# Replacements in a minibinder against a DUF1858 domain-containing protein

The target is a DUF1858 domain-containing protein from the FCB group of bacteria.

Target sequence: MSINKNILIEELVEKYPSSVRYLMEQGIRCIVCGEAIWVTLEDAAKEKGFSDQEVEGFVKDLNELANREQGTNKKGMPNIDVKGITD

Starting binder sequence: SPNMPPRQRRLLRMLRIIAKPLRYSLGERPDPEALRLFRLAQAGQRLARNGQEDAAQRTLRRAQRLTESWLKRDIAARRAAQ

In silico complex, binder last:
Amino acid sequence: MSINKNILIEELVEKYPSSVRYLMEQGIRCIVCGEAIWVTLEDAAKEKGFSDQEVEGFVKDLNELANREQGTNKKGMPNIDVKGITD
Amino acid sequence: SPNMPPRQRRLLRMLRIIAKPLRYSLGERPDPEALRLFRLAQAGQRLARNGQEDAAQRTLRRAQRLTESWLKRDIAARRAAQ
């Protein structure tokens, strides 16, 4: 498993872009500025009142999303027809 | 790159963190607002690369706020459409 509860939110969203929408669906903010704030997935979830069991569920779900994302990035890259977007 | 000024590196990293999820959201028929936000984040990256760090920082703050708002609305809209 590539993702555990101690991963920093900034690392998580950088490496696995699909995690942004997932976390927001759970009510966990992940688009924040400031490198001085080192918040792990566990810390961010606990701030919102989630239990240890729920955090374990998030880790499982995020690993499943990451596995699907890695599999589809090779074949299912989004088709973006605007030339400047890829730049 | 390790030779880039530390603030410039931080700005580029954070602007990429915004741009990647937006790019992932840009399907075959991208939402015009998501496309504008993606381009805003790209513009911020160019400002940072050019050493315009204060402008890049202002762009980052704006992109963070607007992207978070857009994602919340998009999530709510998808749930309503089922």

All structures and binding changes described here are computed predictions, not measurements.

1. The reference, meaning the best design so far, is initially the starting binder. Its Arg10 in helix 1 has no stable target contact, and its Glu68 in helix 3 forms a salt bridge with target Arg29. Would R10K with E68D be predicted to mature affinity? Result: No, predicted affinity erodes, and the reference stands. Lys10 also finds no partner, while Asp68 rests against target Val32 without the salt bridge. Aspartate may be too short to reach Arg29, though the two replacements cannot be judged separately.

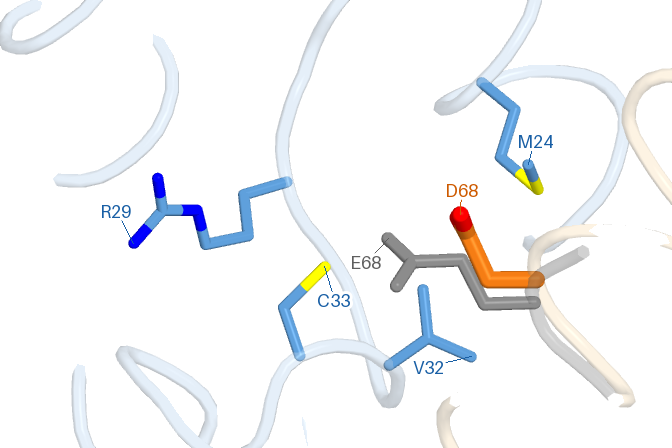
E68D near target Met24, Arg29, Val32 and Cys33, with the old side chain gray, the new one orange and target residues blue. Only one of the repeated predictions is pictured each time, with dashes for its possible hydrogen bonds; the discussion ignores those that don't recur across predictions.

2. Binder Tyr24 in helix 1 lies against target Glu69, and binder Trp70 grazes target Arg21. After Y24P and W70D, does predicted binding go down? Result: Yes, it falls sharply, and the mutant is discarded. It has no reliably modelled binding position. Proline can disrupt a helix, and aspartate replaces a large aromatic surface with a charge, so either could be responsible.

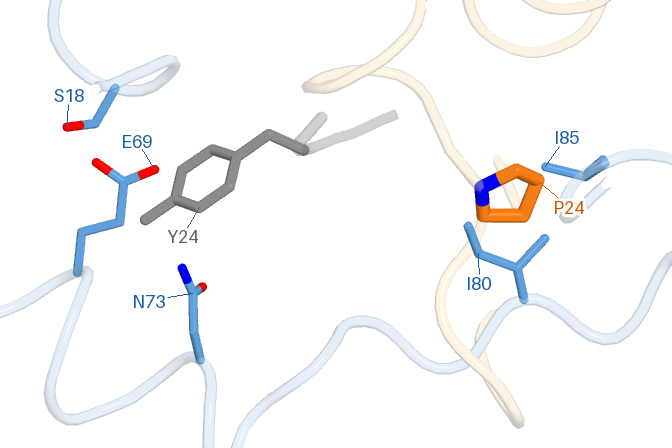
Y24P, with the mutant laid onto the reference's pose, near target Ser18, Glu69, Asn73, Ile80 and Ile85.

3. Binder Ile75 in helix 3 packs against target Arg21, Met24 and Glu25. Is predicted binding increased, decreased or unchanged by I75S? Result: Decreased, so Ile75 stays. The mutant cannot be placed on the target with confidence. Small, polar serine probably fails to cover the methionine and the nonpolar stems of its charged neighbours.

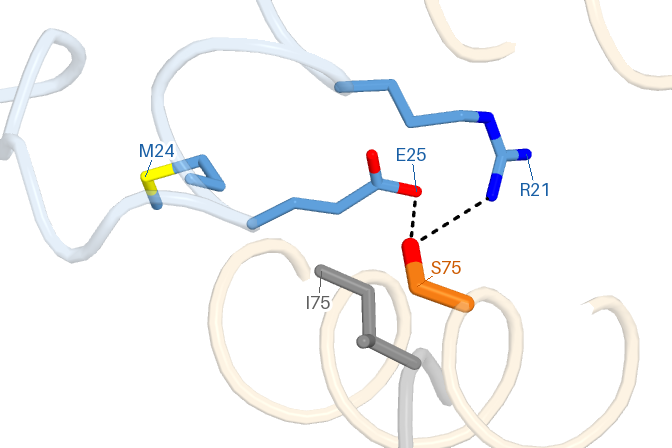
I75S beside target Arg21, Met24 and Glu25.

4. In helix 3, binder Gln64 touches target Ile31 and Cys33 and hydrogen-bonds to the backbone of Val32, while binder Leu71 rests on target Met24. What is the expected effect of Q64R with L71A on affinity? Result: Predicted affinity decreases greatly, and neither is kept. No dependable pose emerges. Arginine may fit poorly against the target loop, and alanine offers Met24 little surface, but their shares of the loss are unknown.

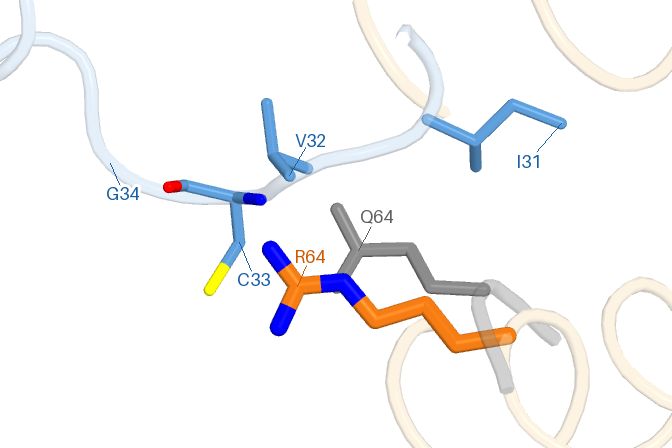
Q64R, with the mutant laid onto the reference's pose, near target Ile31, Val32, Cys33 and Gly34.

5. Binder Thr67 in helix 3 only brushes target Ile31. Could T67A boost binding? Result: No, it is predicted to reduce binding severely, and Thr67 remains. The modelled placement becomes uncertain. So light a contact does not explain a loss this large.

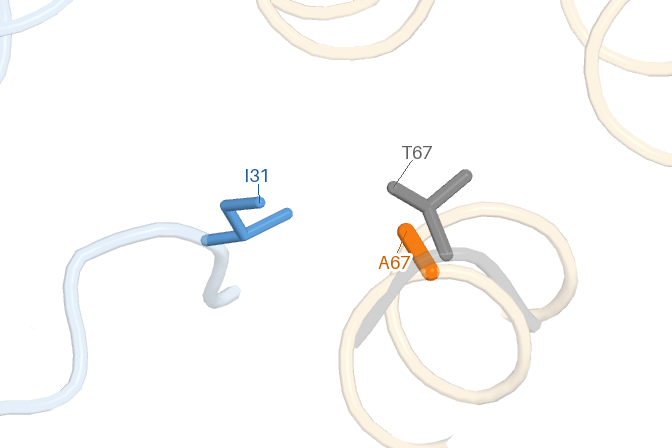
T67A beside target Ile31.

6. Binder Arg39 in helix 2 makes glancing contact with target Val82 and Ile85. How does R39P affect recognition of the target? Result: Predicted recognition suffers, and the reference is unchanged. The mutant lacks a trustworthy pose. Proline has no backbone hydrogen to donate, so a distorted helix seems a likelier cause than the loss of those faint contacts.

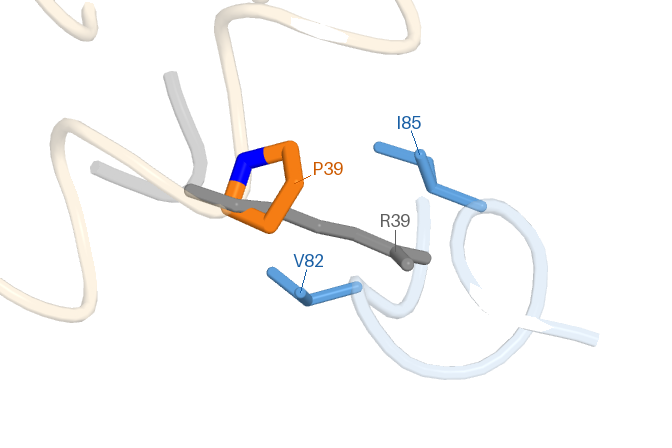
R39P near target Val82 and Ile85.

7. Binder Ile17 in helix 1 packs against target Val13 and Glu14. Would I17H count as an affinity-maturing change? Result: No, predicted affinity stays about flat, and Ile17 is retained. His17 touches target Val13 and Ile37 and hydrogen-bonds to the backbone of Cys30, while binder Lys20 loses its hydrogen bond to the backbone of target Glu14. The ring apparently packs well enough to stand in for isoleucine, with gains and losses balancing.

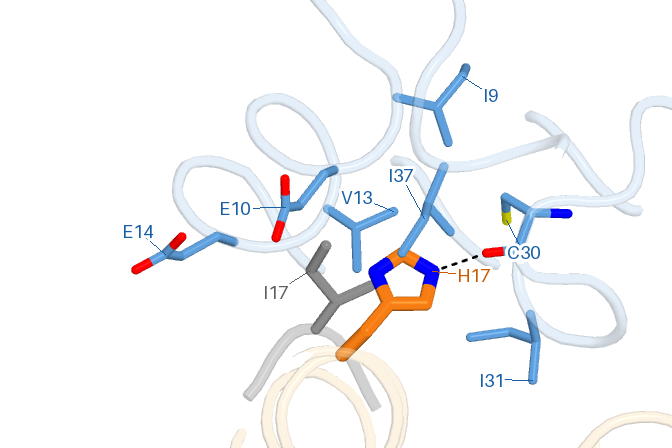
I17H among target Glu10, Val13, Glu14, Cys30, Ile31 and Ile37.

8. Binder Arg23 in helix 1 skims target Met77, Pro78 and Ile80. Does predicted binding go down after R23L? Result: No, it rises greatly, and this mutant becomes the reference. Leu23 nestles against target Met77, Ile80 and Val82, a nonpolar patch that plausibly suits leucine. Elsewhere, binder Arg10 and Arg16 gain salt bridges to target Glu10 and Glu14, respectively, so the benefit may come partly from how the whole helix settles in this background.

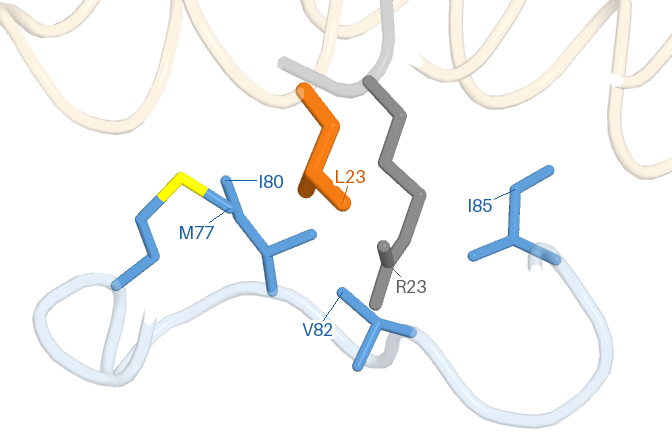
R23L near target Met77, Ile80, Val82 and Ile85.

9. Binder Arg78 in helix 3 sits close to target Arg21, which is also positively charged. Does R78Q leave predicted binding increased, decreased or unchanged? Result: Greatly decreased, so Arg78 stays. Gln78 has no lasting target contact, and binder Tyr24 loses touch with target Ser18. Removing a like charge would ordinarily be expected to help, and the contacts offer no clear reason for the drop.

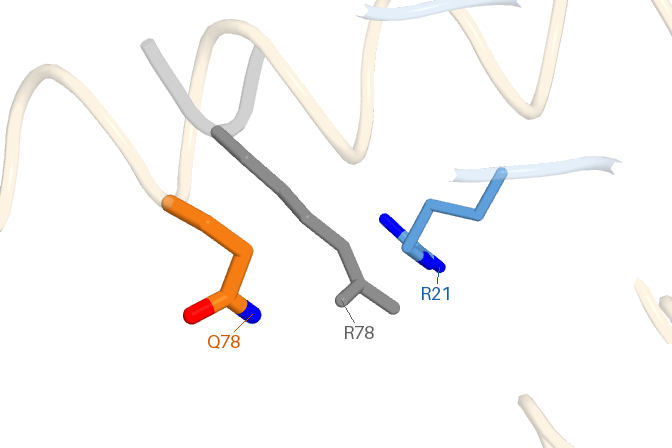
R78Q beside target Arg21.

10. In helix 1, binder Arg16 forms a salt bridge with target Glu14 and touches Asp87, while binder Pro21 packs against target Pro17 and Val20. What do R16Q and P21F together do to affinity? Result: Predicted affinity increases, and both are carried into the new reference. The binder shifts, with Phe21 lying against target Val20 and Ile31 and Gln16 just reaching Val82. Binder Arg13 gains contact with target Trp38 but loses its salt bridge to Glu14. An aromatic ring on nonpolar residues and a helix relieved of proline are plausible benefits, though neither replacement is tested alone.

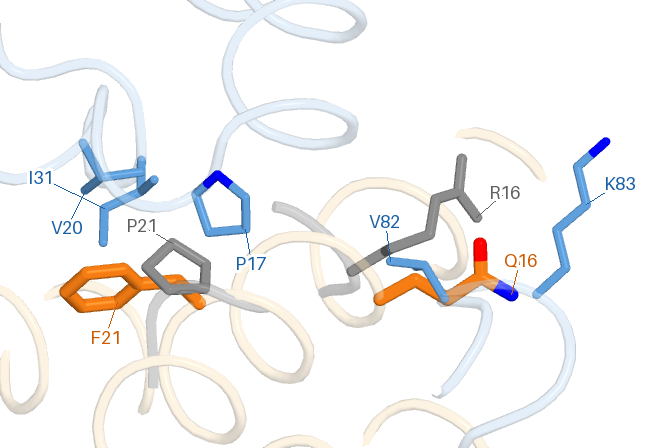
R16Q and P21F, with the old binder laid onto the new pose, near target Pro17, Val20, Ile31, Val82 and Lys83.

11. Binder Gln16 now has only a faint contact with target Val82. Could Q16D strengthen binding? Result: No, predicted binding stays roughly level, and Gln16 remains. Asp16 makes no persistent contact, while binder Arg13 trades packing on target Trp38 for a salt bridge with Glu14. Position 16 seems to contribute little in this pose.

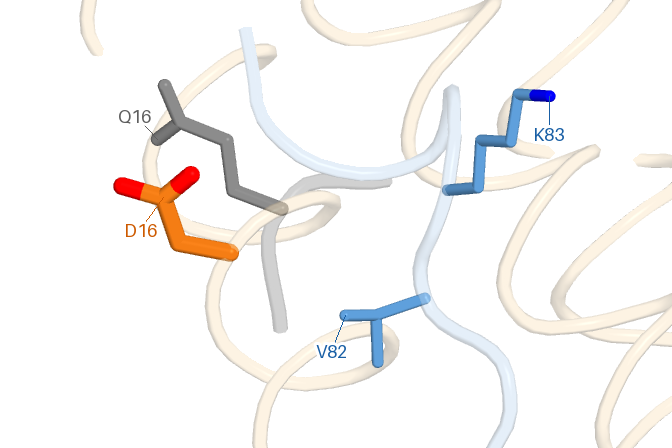
Q16D near target Val82 and Lys83.

12. Binder Arg13 in helix 1 pairs with target Glu10 and packs against Trp38, while binder Arg49 in helix 2 grazes target Thr86 and Asp87. How does recognition respond to R13F with R49M? Result: Predicted recognition looks essentially the same, and the reference stands. In a shifted pose, Phe13 lies against target Glu10 and Glu14, and Met49 has no stable partner. Binder Arg10 takes up a salt bridge with target Glu10, which may compensate for the one lost.

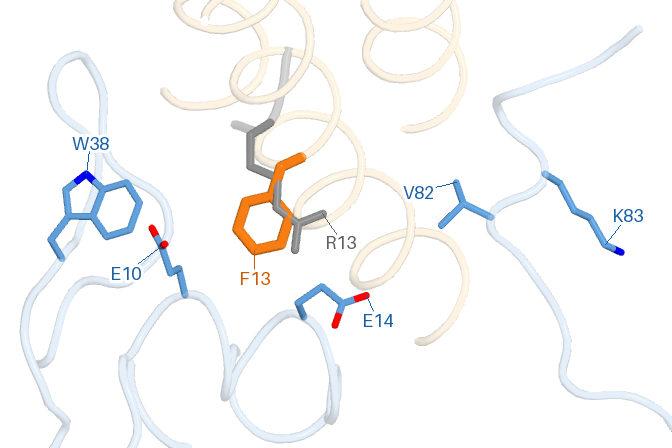
R13F near target Glu10, Glu14, Trp38, Val82 and Lys83.

13. In helix 1, binder Ile18 touches target Ile31, and binder Phe21 touches target Val20 and Ile31. Would I18M with F21L mature affinity? Result: No, predicted affinity erodes, and both are dropped. Met18 keeps the Ile31 contact, and Leu21 reaches target Val13 and Pro17 as well as Val20 and Ile31. However, the pose moves, and binder Lys20 loses its hold on target Pro17 and the Glu14 backbone. Shape may matter here beyond nonpolar character, although either replacement could cause the loss.

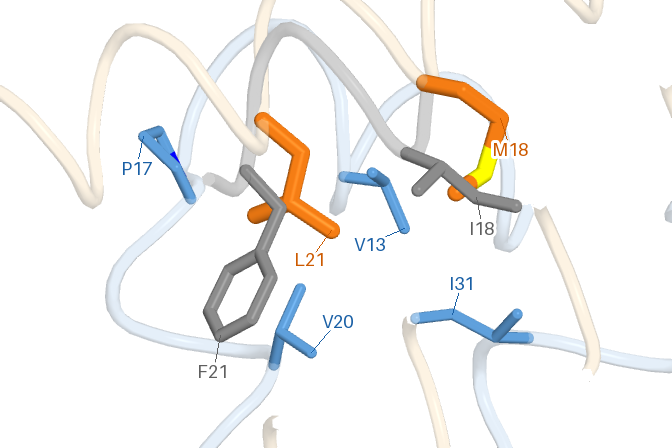
F21L and I18M near target Val13, Pro17, Val20 and Ile31.

14. Binder Phe38 in helix 2 lightly touches target Ile85. After F38M, does predicted binding weaken? Result: No, it stays about level, and Phe38 is kept. Flexible Met38 packs against target Ile80 and Ile85. Extra contact with this loop brings no clear gain, suggesting that either nonpolar side chain serves.

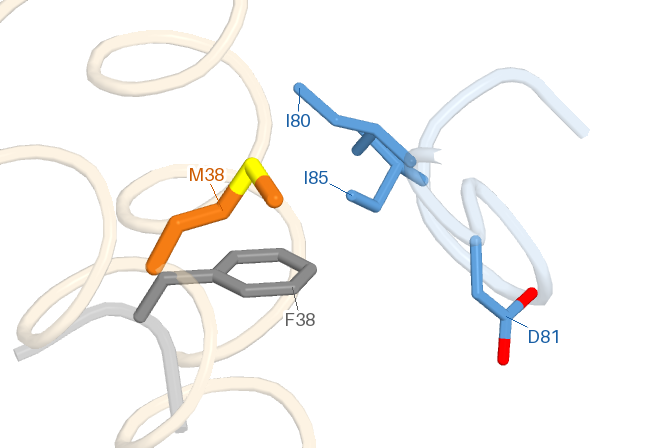
F38M near target Ile80, Asp81 and Ile85.

15. Binder Arg10 now forms a salt bridge with target Glu35 and lies against Trp38. Should predicted binding after R10Y be classed as increased, decreased or unchanged? Result: Decreased, so Arg10 stays. Tyr10 keeps the Trp38 contact but has no charge to pair with Glu35. The pose also shifts, parting binder Arg13 from target Trp38 and binder Met14 from target Gly34. The salt bridge probably helps position this end of helix 1.

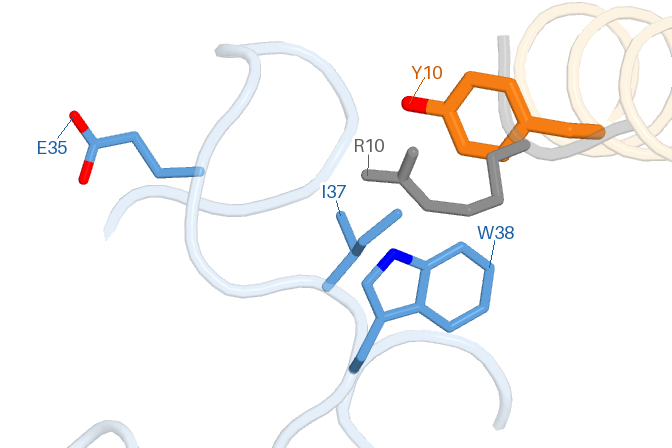
R10Y near target Glu35, Ile37 and Trp38.

16. Binder Ser25 in helix 1 has no steady target contact in the current reference. What effect does S25A have on affinity? Result: Predicted affinity increases, and the mutant becomes the reference. Ala25 makes no steady contact either. Elsewhere, binder Arg13 pairs with target Glu14 in place of Lys20, binder Met14 meets target Glu35, and binder Ile17 reaches target Ile31. Alanine favors helices more than serine does, so the gain may be indirect, through a steadier helix 1.

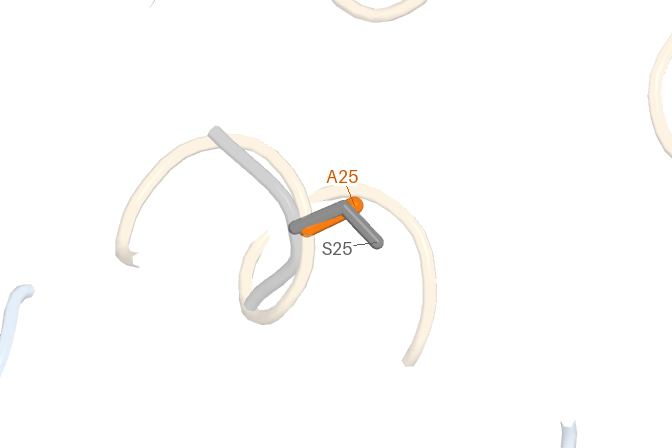
S25A, with no target residue close enough to be drawn.

17. Binder Ile17 is now surrounded by target Glu10, Val13, Ile31 and Ile37. Could I17Q boost binding? Result: No, it is predicted to reduce binding sharply, and Ile17 remains. Gln17 hydrogen-bonds to target Glu10 and still touches Val13, but no longer packs on Ile31 or Ile37. Binder Arg10 and Met14 also lose target Trp38. Histidine, tolerated in an earlier background, did reach Ile37, so the site probably needs a shape that fills it more than it needs a hydrogen bond.

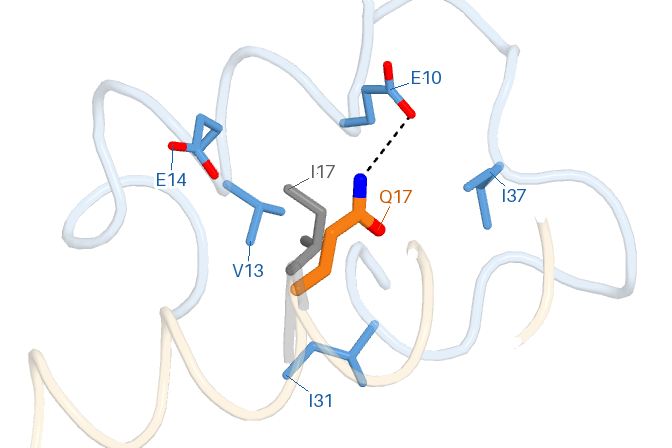
I17Q among target Glu10, Val13, Glu14, Ile31 and Ile37.

18. Binder Leu23 now rests on target Pro78 and Ile80. How does L23R affect recognition? Result: Predicted recognition looks essentially the same, and Leu23 is retained. Arg23 merely brushes target Ile85. Leucine's large earlier advantage evidently depends on the background, perhaps because the replacements at positions 16, 21 and 25 now settle helix 1 without it.

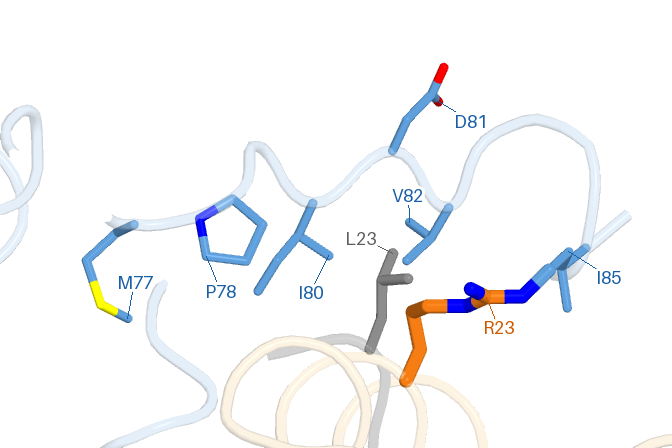
L23R near target Met77, Pro78, Ile80, Val82 and Ile85.

The best design overall is mutant 16, which carries R16Q, P21F, L23 in place of Arg23 (R23L) and S25A. Its interface is modelled with confidence, and it is predicted to bind far better than the starting binder.

Final binder sequence: SPNMPPRQRRLLRMLQIIAKFLLYALGERPDPEALRLFRLAQAGQRLARNGQEDAAQRTLRRAQRLTESWLKRDIAARRAAQ

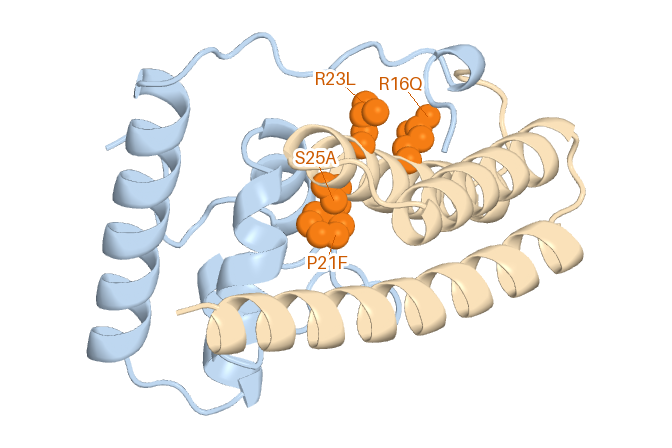
The final complex, with the target pale blue, the binder pale orange and the side chains that differ from the start as orange spheres.

Against this target, the predictions favor a binder that grips with helices 1 and 3. On helix 1, they favor a space-filling side chain such as Ile17 against target Val13, Ile31 and Ile37, and a positive Arg10 beside target Glu35 and Trp38. Phe21 on target Val20 and Ile31 is supported, though only by paired replacements. Helix-friendly Ala25 helps, and Leu23 suits the target loop around Ile80, although its advantage fades in the final design. Positions 13, 16, 38 and 49 appear more forgiving.

On helix 3, the predictions favor nonpolar bulk at Ile75 over target Met24, along with Thr67 and Arg78, whose importance the contacts do not explain. Paired replacements also suggest keeping Gln64 against the target's Val32 loop, a long acidic side chain at 68 for target Arg29, and Leu71 on target Met24. They disfavor introducing proline into the helices, shrinking the side chains that face Met24, and trading nonpolar packing at position 17 for a hydrogen bond.